Side-chain swaps in an antibody Fv against a bacterial acyl carrier protein

The target is a bacterial acyl carrier protein: MKEIILSILLSIRPEAEFKQSVNFLEDGYLDSFDIIILVSELEKEFNILIPGEQVSPENFMNISTIVSLLDSLINK

The starting Fv, numbered sequentially along each chain: VH: EVQLQQSGAELVKPGASVKLSCTSSGFTITSYDIQWVKQRPEEGLEWIGRINPKLGRIKYDPKFQGKATITVDTSSNTAYLQLNSLTSEDTALYYCTRIPFGFGLYADYWGQGTLVTVSA VL: DIQMTQSPASLSASVGETVTITCRASGNVRWLLSWFQQKQGKSPQLLVYSTSNLADGVPSRFSGSGSGTQYSLKINSLQPEDFGTYYCQHSGSQITTFGGGTKLEIK

Co-folded model of the target and the binder:
Amino acid sequence: MKEIILSILLSIRPEAEFKQSVNFLEDGYLDSFDIIILVSELEKEFNILIPGEQVSPENFMNISTIVSLLDSLINK
Amino acid sequence: EVQLQQSGAELVKPGASVKLSCTSSGFTITSYDIQWVKQRPEEGLEWIGRINPKLGRIKYDPKFQGKATITVDTSSNTAYLQLNSLTSEDTALYYCTRIPFGFGLYADYWGQGTLVTVSA
Amino acid sequence: DIQMTQSPASLSASVGETVTITCRASGNVRWLLSWFQQKQGKSPQLLVYSTSNLADGVPSRFSGSGSGTQYSLKINSLQPEDFGTYYCQHSGSQITTFGGGTKLEIK
């Protein structure tokens, strides 16, 4: 799962060092509009719908928070 | 208290340029996107563009490429809109507004607007 | 690029009536649809964000709904202060788009 998420992140911002980041927005690796693209790519890859209210800085802060969000949506 | 204070009305000649300002108070401008919106008399809202002041990223509606230049001075908490080669079509109210980072991407606060009148 | 078609362009209604304003998108806008109210001589004000969330201080007689390409703003029990122009807005990853507006006049 983490490798797939990293691949998607690099497709959006190939210059960013996502692996080491604890906060993508604070580190300037993603902006809020990049999150729109990221949500779309995650939904397609994992065949899920991410509710709009779950699209928050806290859930998309780093790879670990994205994993936690996806696990909750896949496993219920 | 959150405010976006815009500069005063402008009366300008065709072919001139004008630079409008939008000063933020009650928040740090680098924590938000700032966008500019045009409204001609008796007409709807037109999006001009936005700037991310922290990253320096700017996007324009293609109709405003070359017409508008959006800049920011983070030290004075002020965003700017420069309009070039003015014509009567540029006579409008110009609003600045802010967009919080993250969820929803909606304009939560608007400036009072700056009237630009282009008159021969 | 997503285009927003707002209808009706204008309408007149009496105090106490219920009205619905519609926005149709050329593509799926999901949660990224907002509604604004602009009273005569004033700046636009946020009413609804993320399709259905009321902004702070907005009366509960306003409600937003929709999914996919079709979205609505409903105003129950119209009040005199509700007259003005209403706009939908979509925030895309590249550009932002406004609907053409709906002018609401109170009879």

However plausible they look, all the structures and binding effects here are computed predictions, not measurements.

Round 1 pairs heavy-chain F103H with light-chain W31F. Phe103 rests against target Val55, and Trp31 covers target Val39, Gly52 and Val55. Following these swaps, the binder is predicted to bind less tightly, so the starting Fv stays the working design. Both new rings only graze the target, and heavy-chain Gly102 loses its backbone hydrogen bond to target Ser32. A more polar ring and a smaller one probably cover this greasy patch less well.

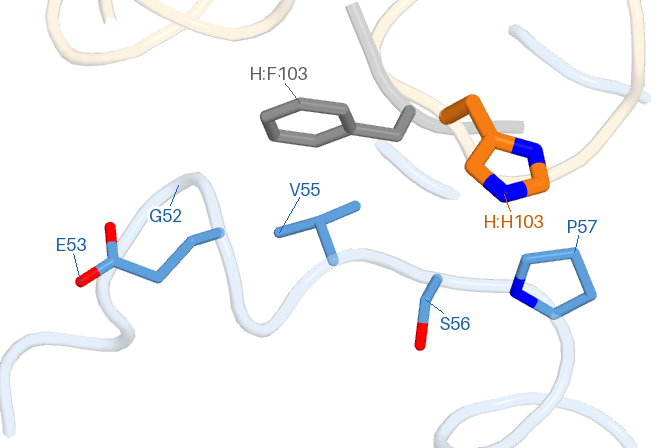
Heavy-chain F103H near target Val55, Ser56 and Pro57, with the old side chain gray, the new one orange and target residues blue. These views use one predicted model apiece and draw its polar contacts as dashes; the text goes by what most predictions agree on, which may be fewer bonds.

Round 2 tries heavy-chain R50Y and light-chain G92K. Arg50 lies against target Phe33, while Gly92 brushes target Phe33 and Ile36. The pair seems unfavorable to predicted binding and is dropped. No reliable bound arrangement emerges, so there are no new contacts to explain it.

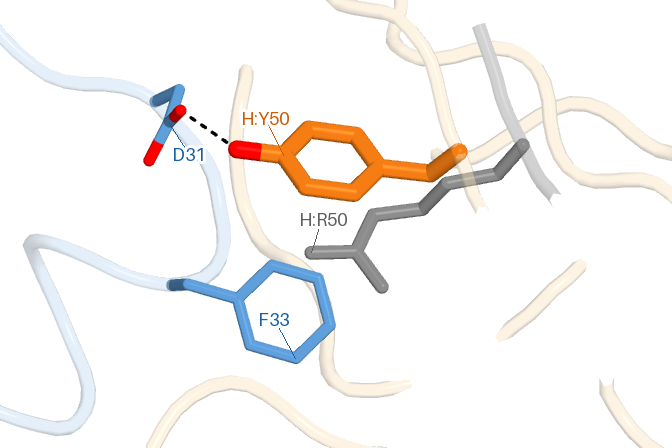
Heavy-chain R50Y beside target Asp31 and Phe33.

Round 3 makes heavy-chain D33Y and R57Y. Asp33 hardly reaches target Phe33. Arg57 forms salt bridges with target Asp31 and Asp34, but also presses against the like-charged target Arg13. In this variant, the predicted bond with the target is stronger, and it becomes the working design.

Tyr33 now lies against target Asp31 and Phe33 and hydrogen-bonds to the Ser32 backbone. Tyr57 contacts target Arg13 and Asp31 and hydrogen-bonds to the backbone of Gly28 and Tyr29. Heavy-chain Asn52 also gains a hydrogen bond to target Asp31. Better packing and relief of the charge repulsion plausibly outweigh the lost salt bridges, though the credit can't be divided between the swaps.

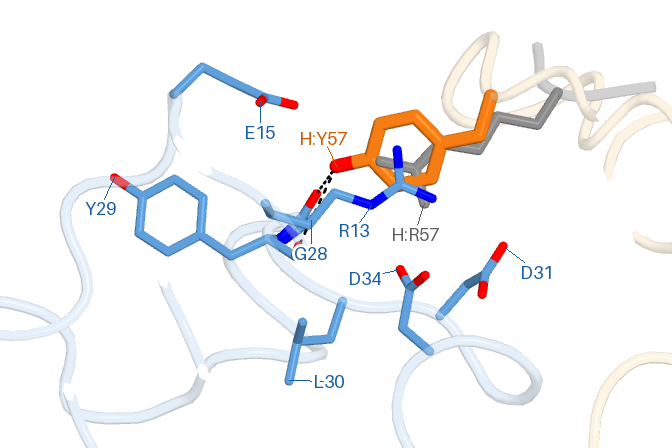
Heavy-chain R57Y among target Arg13, Gly28, Tyr29, Asp31 and Asp34.

Round 4 takes heavy-chain Y57F with light-chain R30H. Tyr57 has the contacts just described, while Arg30 touches target Val39, hydrogen-bonds to Ser40 and makes a salt bridge with Glu43. Put simply, these swaps are expected to make the binder stick more tightly, and both join the working design.

Phe57 gives up the hydrogen bonds but nestles against target Arg13, Tyr29, Leu30 and Asp31. His30 still touches target Ser40 and now hydrogen-bonds to Glu43. My reading is that the ring matters more than the hydroxyl at heavy-chain 57, and that target Glu43 can do without a salt bridge.

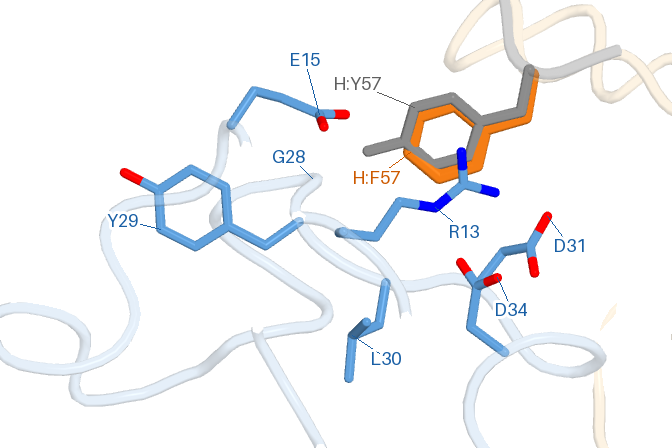
Heavy-chain Y57F beside target Arg13, Tyr29, Leu30 and Asp31.

Round 5 tests heavy-chain F57N and light-chain S93N. Phe57 covers target Arg13 and the Tyr29 to Asp31 loop, whereas Ser93 only skims target Phe33. The predicted call: much worse, so neither is kept. Asn57 hydrogen-bonds to target Asp31, but the ring's packing is gone, as is heavy-chain Asn52's bond to that aspartate. Asn93 stays marginal, which makes the missing ring the likelier cause.

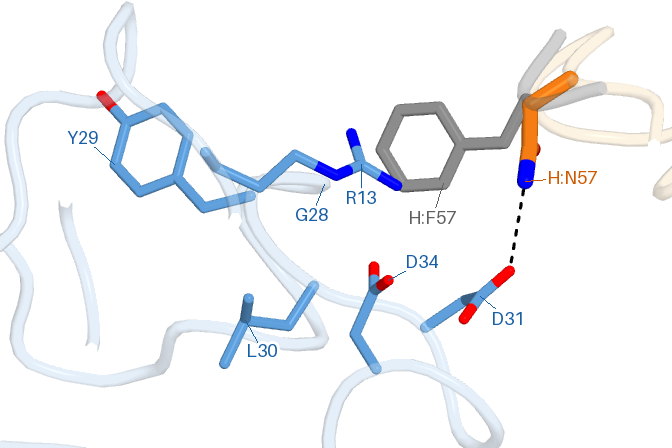
Heavy-chain F57N near target Arg13, Tyr29, Leu30 and Asp31.

Round 6 combines heavy-chain R50Y and L55K, whose old side chains touch target Phe33 and Gly28, respectively. With these swaps, the binder is expected to bind far less tightly, and both are discarded. Tyr50 still meets target Phe33, but Lys55 scarcely reaches Gly28. Light-chain Gln94 and Thr96 lose hold of target Phe33, and Gln94 loses its hydrogen bond to Asp34. Tyrosine may disturb the way the two chains close around that target ring.

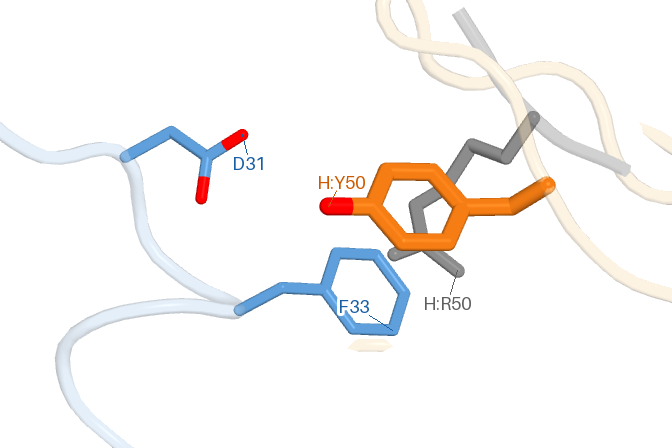
Heavy-chain R50Y next to target Asp31 and Phe33.

Round 7 brings heavy-chain L105F and light-chain G92T. Leu105 fits against target Ser32, Phe33 and Ile36, and Gly92 just brushes Ile36. In the working design, this pair seems strongly unfavorable to modelled binding, so it is left out. The Fv docks differently, with Phe105 on target Asp31 and Thr92 on Phe33. Extra bulk at the center of the interface may prevent the earlier fit.

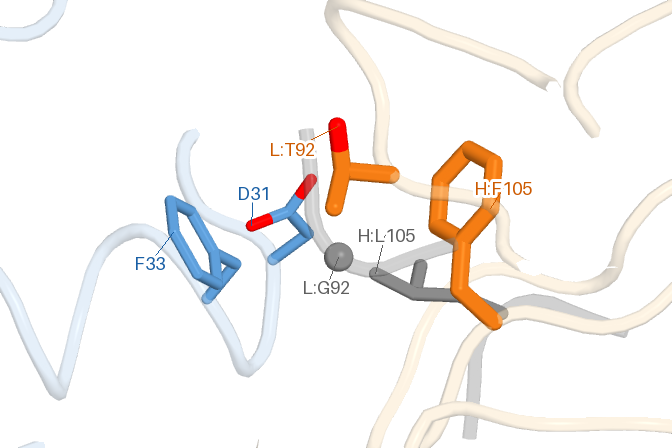
Heavy-chain L105F and light-chain G92T with target Asp31 and Phe33, the two designs superimposed.

Round 8 makes light-chain L32V and S91K. Leu32 leans on target Ile36, and Ser91 sits at the edge of target Phe33 and Ile36. This variant's computed bond with the target is far weaker, and the working design stands. The complex can't be placed with confidence. Shortening a hydrophobic contact and putting a charge beside greasy residues could each hurt, but that is inference from chemistry alone.

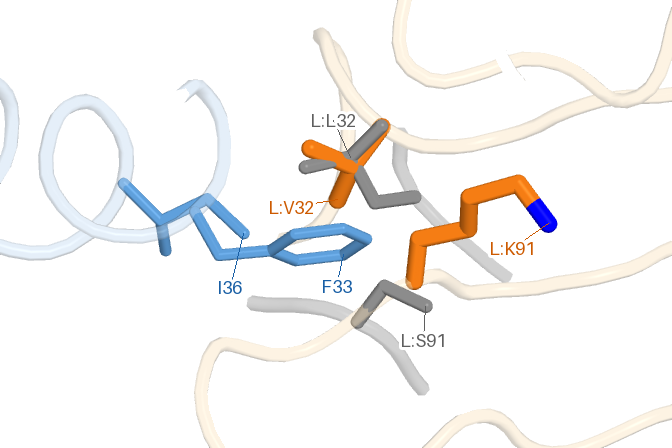
Light-chain L32V and S91K near target Phe33 and Ile36.

Round 9 tries heavy-chain F57I and light-chain S93I, replacing the ring against target Arg13 and Tyr29 to Asp31, and the serine that skims target Phe33. In short, the swaps are predicted to make the binder stick much less tightly, and they are dropped. There is no trustworthy pose to inspect. A branched side chain may be a poor substitute for a flat ring, though Ile93 could equally be responsible.

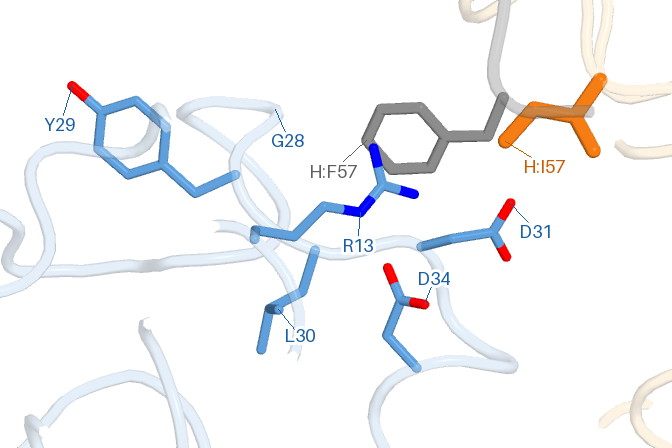
Heavy-chain F57I near target Arg13, Tyr29, Leu30 and Asp31.

Round 10 pairs heavy-chain R50A with light-chain S93F. Both old residues neighbor target Phe33, Arg50 closely and Ser93 loosely. The computed call: far worse, with neither swap kept. The docking is again too uncertain to interpret. Alanine would remove most of a side chain that supports target Phe33, and the added ring might crowd it.

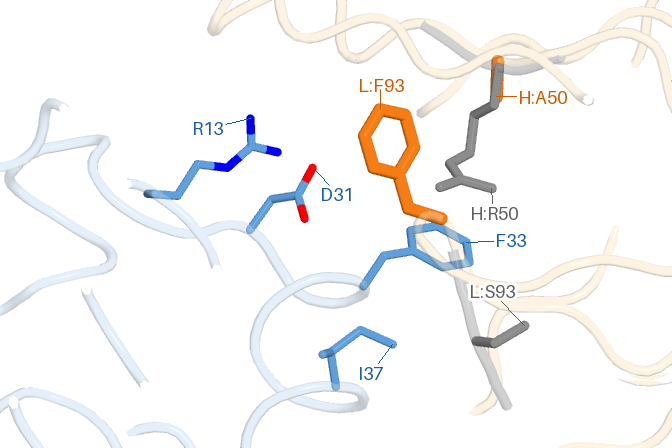
Light-chain S93F and heavy-chain R50A overlaid on the working design's pose, near target Arg13, Asp31, Phe33 and Ile37.

Round 11 tests light-chain W31Y and T96L. Trp31 rests on target Gly52, and Thr96 on target Phe33. Following these swaps, the binder is predicted to hold the target far less tightly, so both go. The pose shifts, and neither new residue keeps a consistent contact. Heavy-chain Arg50 gains a salt bridge to target Asp31, but heavy-chain Tyr33 loses its grip on target Asp31, Ser32 and Phe33. The old light-chain residues probably help set the Fv's orientation.

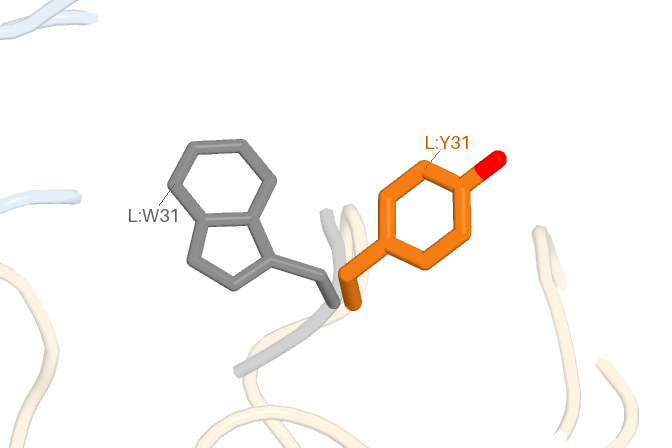
Light-chain W31Y with the two designs superimposed and no target residue close enough to draw.

Round 12 makes heavy-chain L55M and F103I. Leu55 touches target Gly28, while Phe103 in the working design spans target Ser32, Ile35, Val55, Ser56 and Pro57. The combination seems highly unfavorable to predicted binding and isn't carried forward. Met55 actually reaches further, adding target Leu25, Leu30 and Asp31, but Ile103 retains only Pro57. Extra contact at the rim apparently can't make up for uncovering the patch under the phenylalanine.

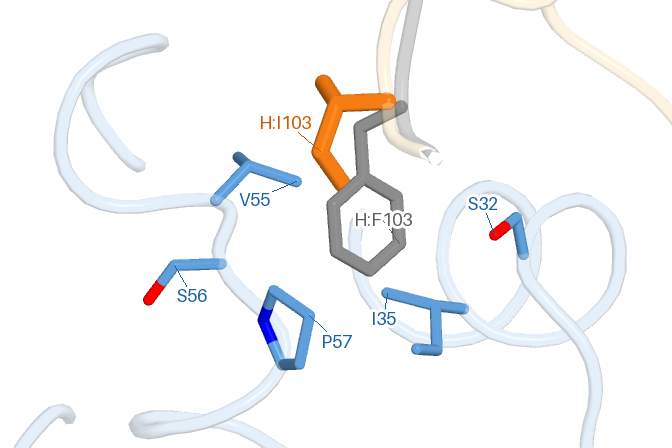
Heavy-chain F103I beside target Ser32, Ile35, Val55, Ser56 and Pro57.

Round 13 takes heavy-chain Y33P with light-chain H30Y. Tyr33 contacts target Asp31 and Phe33 and bonds to the Ser32 backbone. His30 touches target Ser40 and bonds to Glu43. In this variant, the modelled bond with the target is much weaker, so the working design is unchanged. Tyr30 keeps the hydrogen bond and spreads over target Ile36, Val39, Ser40 and Glu43. Pro33, however, has no lasting contact, and heavy-chain Asn52 lets go of target Asp31. Losing Tyr33 is the more likely problem.

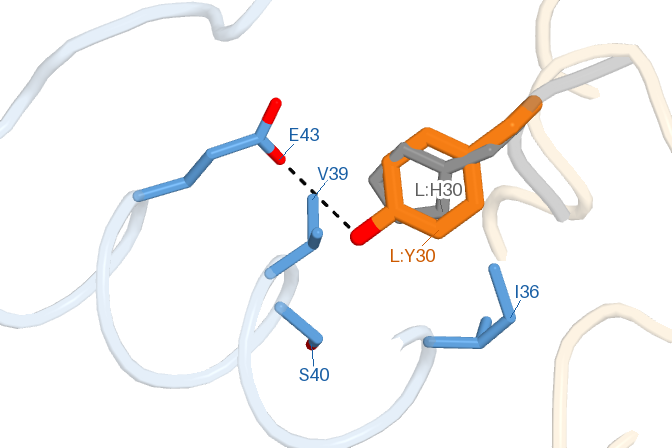
Light-chain H30Y along target Ile36, Val39, Ser40 and Glu43.

Round 14 tries heavy-chain R50L and L55F, at the positions touching target Phe33 and Gly28. Put simply, the binder is expected to stick far less tightly, and the pair is set aside. No dependable complex is predicted, so the cause is open. Leucine may lack the reach or polar tip that arginine supplies.

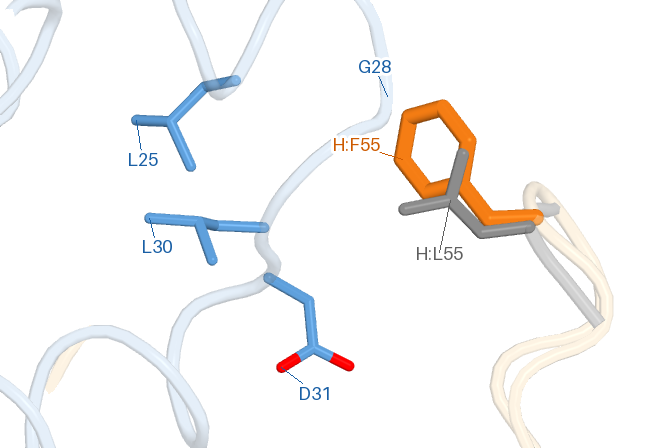
Heavy-chain L55F overlaid on the working design's pose, near target Leu25, Gly28, Leu30 and Asp31.

Round 15 exchanges side chains with heavy-chain F103L and L105F. Phe103 covers target Ser32, Ile35 and Val55 to Pro57, and Leu105 meets target Ser32, Phe33 and Ile36. The predicted call: much worse, so the originals stay. Leu103 loses only target Ile35, and Phe105 touches the same residues as before. The contacts don't explain so large a drop, though exact shape may matter here.

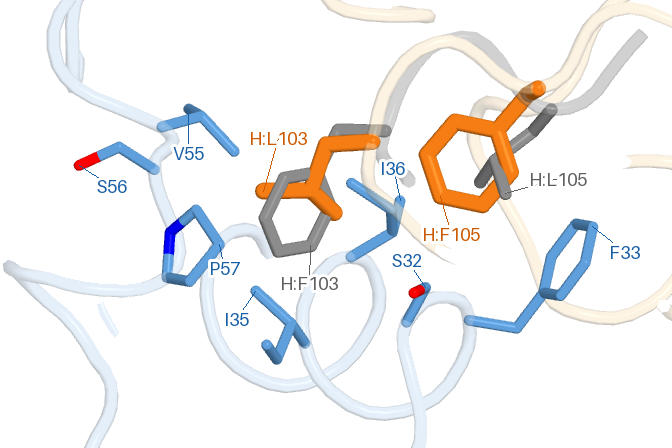
Heavy-chain F103L and L105F against target Ser32, Phe33, Ile35, Ile36 and Val55 to Pro57.

Round 16 combines heavy-chain F57N with light-chain H30M. Phe57 lies on target Arg13 and Tyr29 to Asp31, and His30 engages target Ser40 and Glu43. After these swaps, the binder is predicted to bind much less tightly, and neither is retained. Asn57 finds no stable partner, and Met30 touches target Ile36 with no bond to Glu43. Heavy-chain Leu55 and light-chain Gln94 lose contacts too. Both ends of the interface seem to loosen.

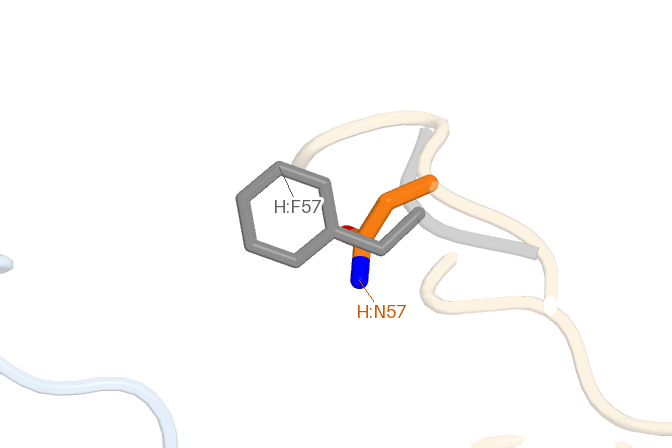
Heavy-chain F57N with the two designs superimposed and no target residue near enough to draw.

Round 17 makes heavy-chain R50L and F103L. Arg50 flanks target Phe33, and Phe103 covers target Ser32, Ile35 and Val55 to Pro57. Together they seem very unfavorable to computed binding and are dropped. The model settles on no convincing pose. Each swap has already appeared in a weaker pair, but neither has been tested alone.

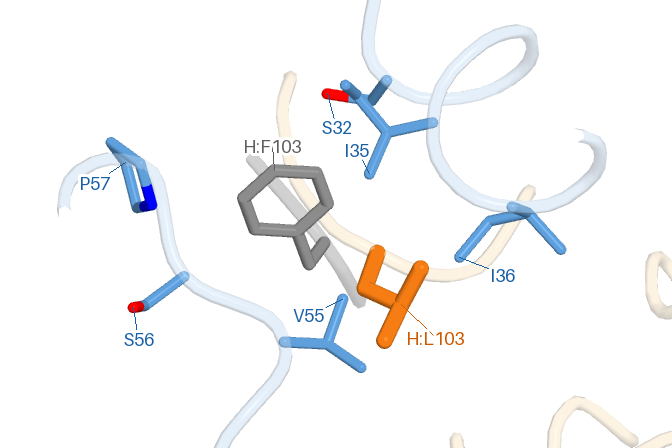
Heavy-chain F103L overlaid on the working design's pose, near target Ser32, Ile35, Ile36 and Val55 to Pro57.

Round 18 tests heavy-chain Y33D and L55A. Tyr33 engages target Asp31, Ser32 and Phe33, and Leu55 touches target Gly28. This variant's predicted bond with the target is far weaker, so it isn't kept. Ala55 still touches target Gly28. Asp33 touches target Phe33 but loses the backbone hydrogen bond and sits near the like-charged Asp31, which also loses its bond to heavy-chain Asn52. That repulsion is a plausible cause and suggests that D33Y contributed in round 3.

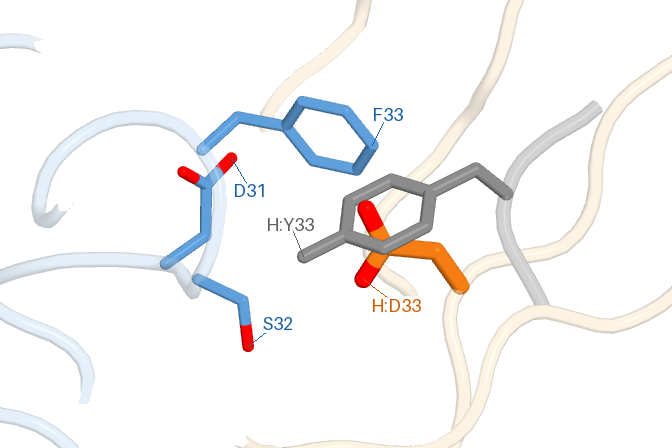
Heavy-chain Y33D beside target Asp31, Ser32 and Phe33.

The best design overall comes from round 4 and carries heavy-chain D33Y and R57F plus light-chain R30H. It has a confidently modelled interface and is predicted to bind far better than the start.

Its sequence: VH: EVQLQQSGAELVKPGASVKLSCTSSGFTITSYYIQWVKQRPEEGLEWIGRINPKLGFIKYDPKFQGKATITVDTSSNTAYLQLNSLTSEDTALYYCTRIPFGFGLYADYWGQGTLVTVSA VL: DIQMTQSPASLSASVGETVTITCRASGNVHWLLSWFQQKQGKSPQLLVYSTSNLADGVPSRFSGSGSGTQYSLKINSLQPEDFGTYYCQHSGSQITTFGGGTKLEIK

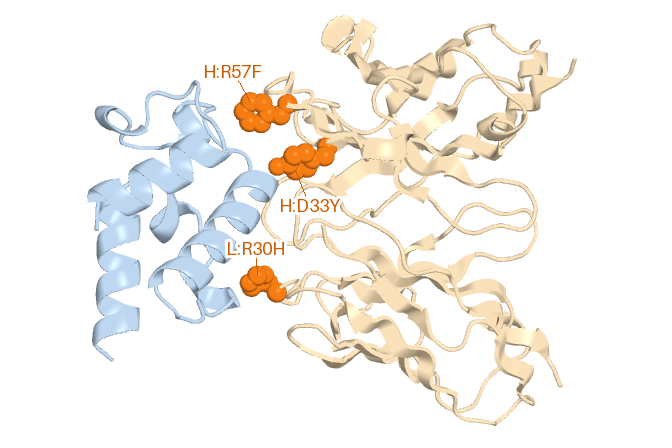
The final complex, with the target pale blue, the binder pale orange and the side chains that differ from the start as orange spheres.

Since every round changes two residues, preferences at single positions remain inferences. The predictions favor a snug enclosure of target Phe33 and Ile36, built from heavy-chain Tyr33, Arg50 and Leu105 and light-chain Leu32, Gln94 and Thr96. On either side they favor flat aromatic rings: heavy-chain Phe57 against target Arg13 and Tyr29 to Asp31, heavy-chain Phe103 over target Ile35 and Val55 to Pro57, and light-chain Trp31 at target Gly52.

The favored polar contacts are hydrogen bonds rather than salt bridges. Heavy-chain Asn52 bonds to target Asp31, heavy-chain Tyr33 and Gly102 to target Ser32, light-chain Gln94 to target Asp34, and light-chain His30 to target Glu43. The predictions argue against putting an acid beside target Asp31 or a positive charge beside target Arg13, replacing heavy-chain Arg50, trading the rings for smaller side chains, or adding bulk at heavy-chain 105 and light-chain 91 to 93.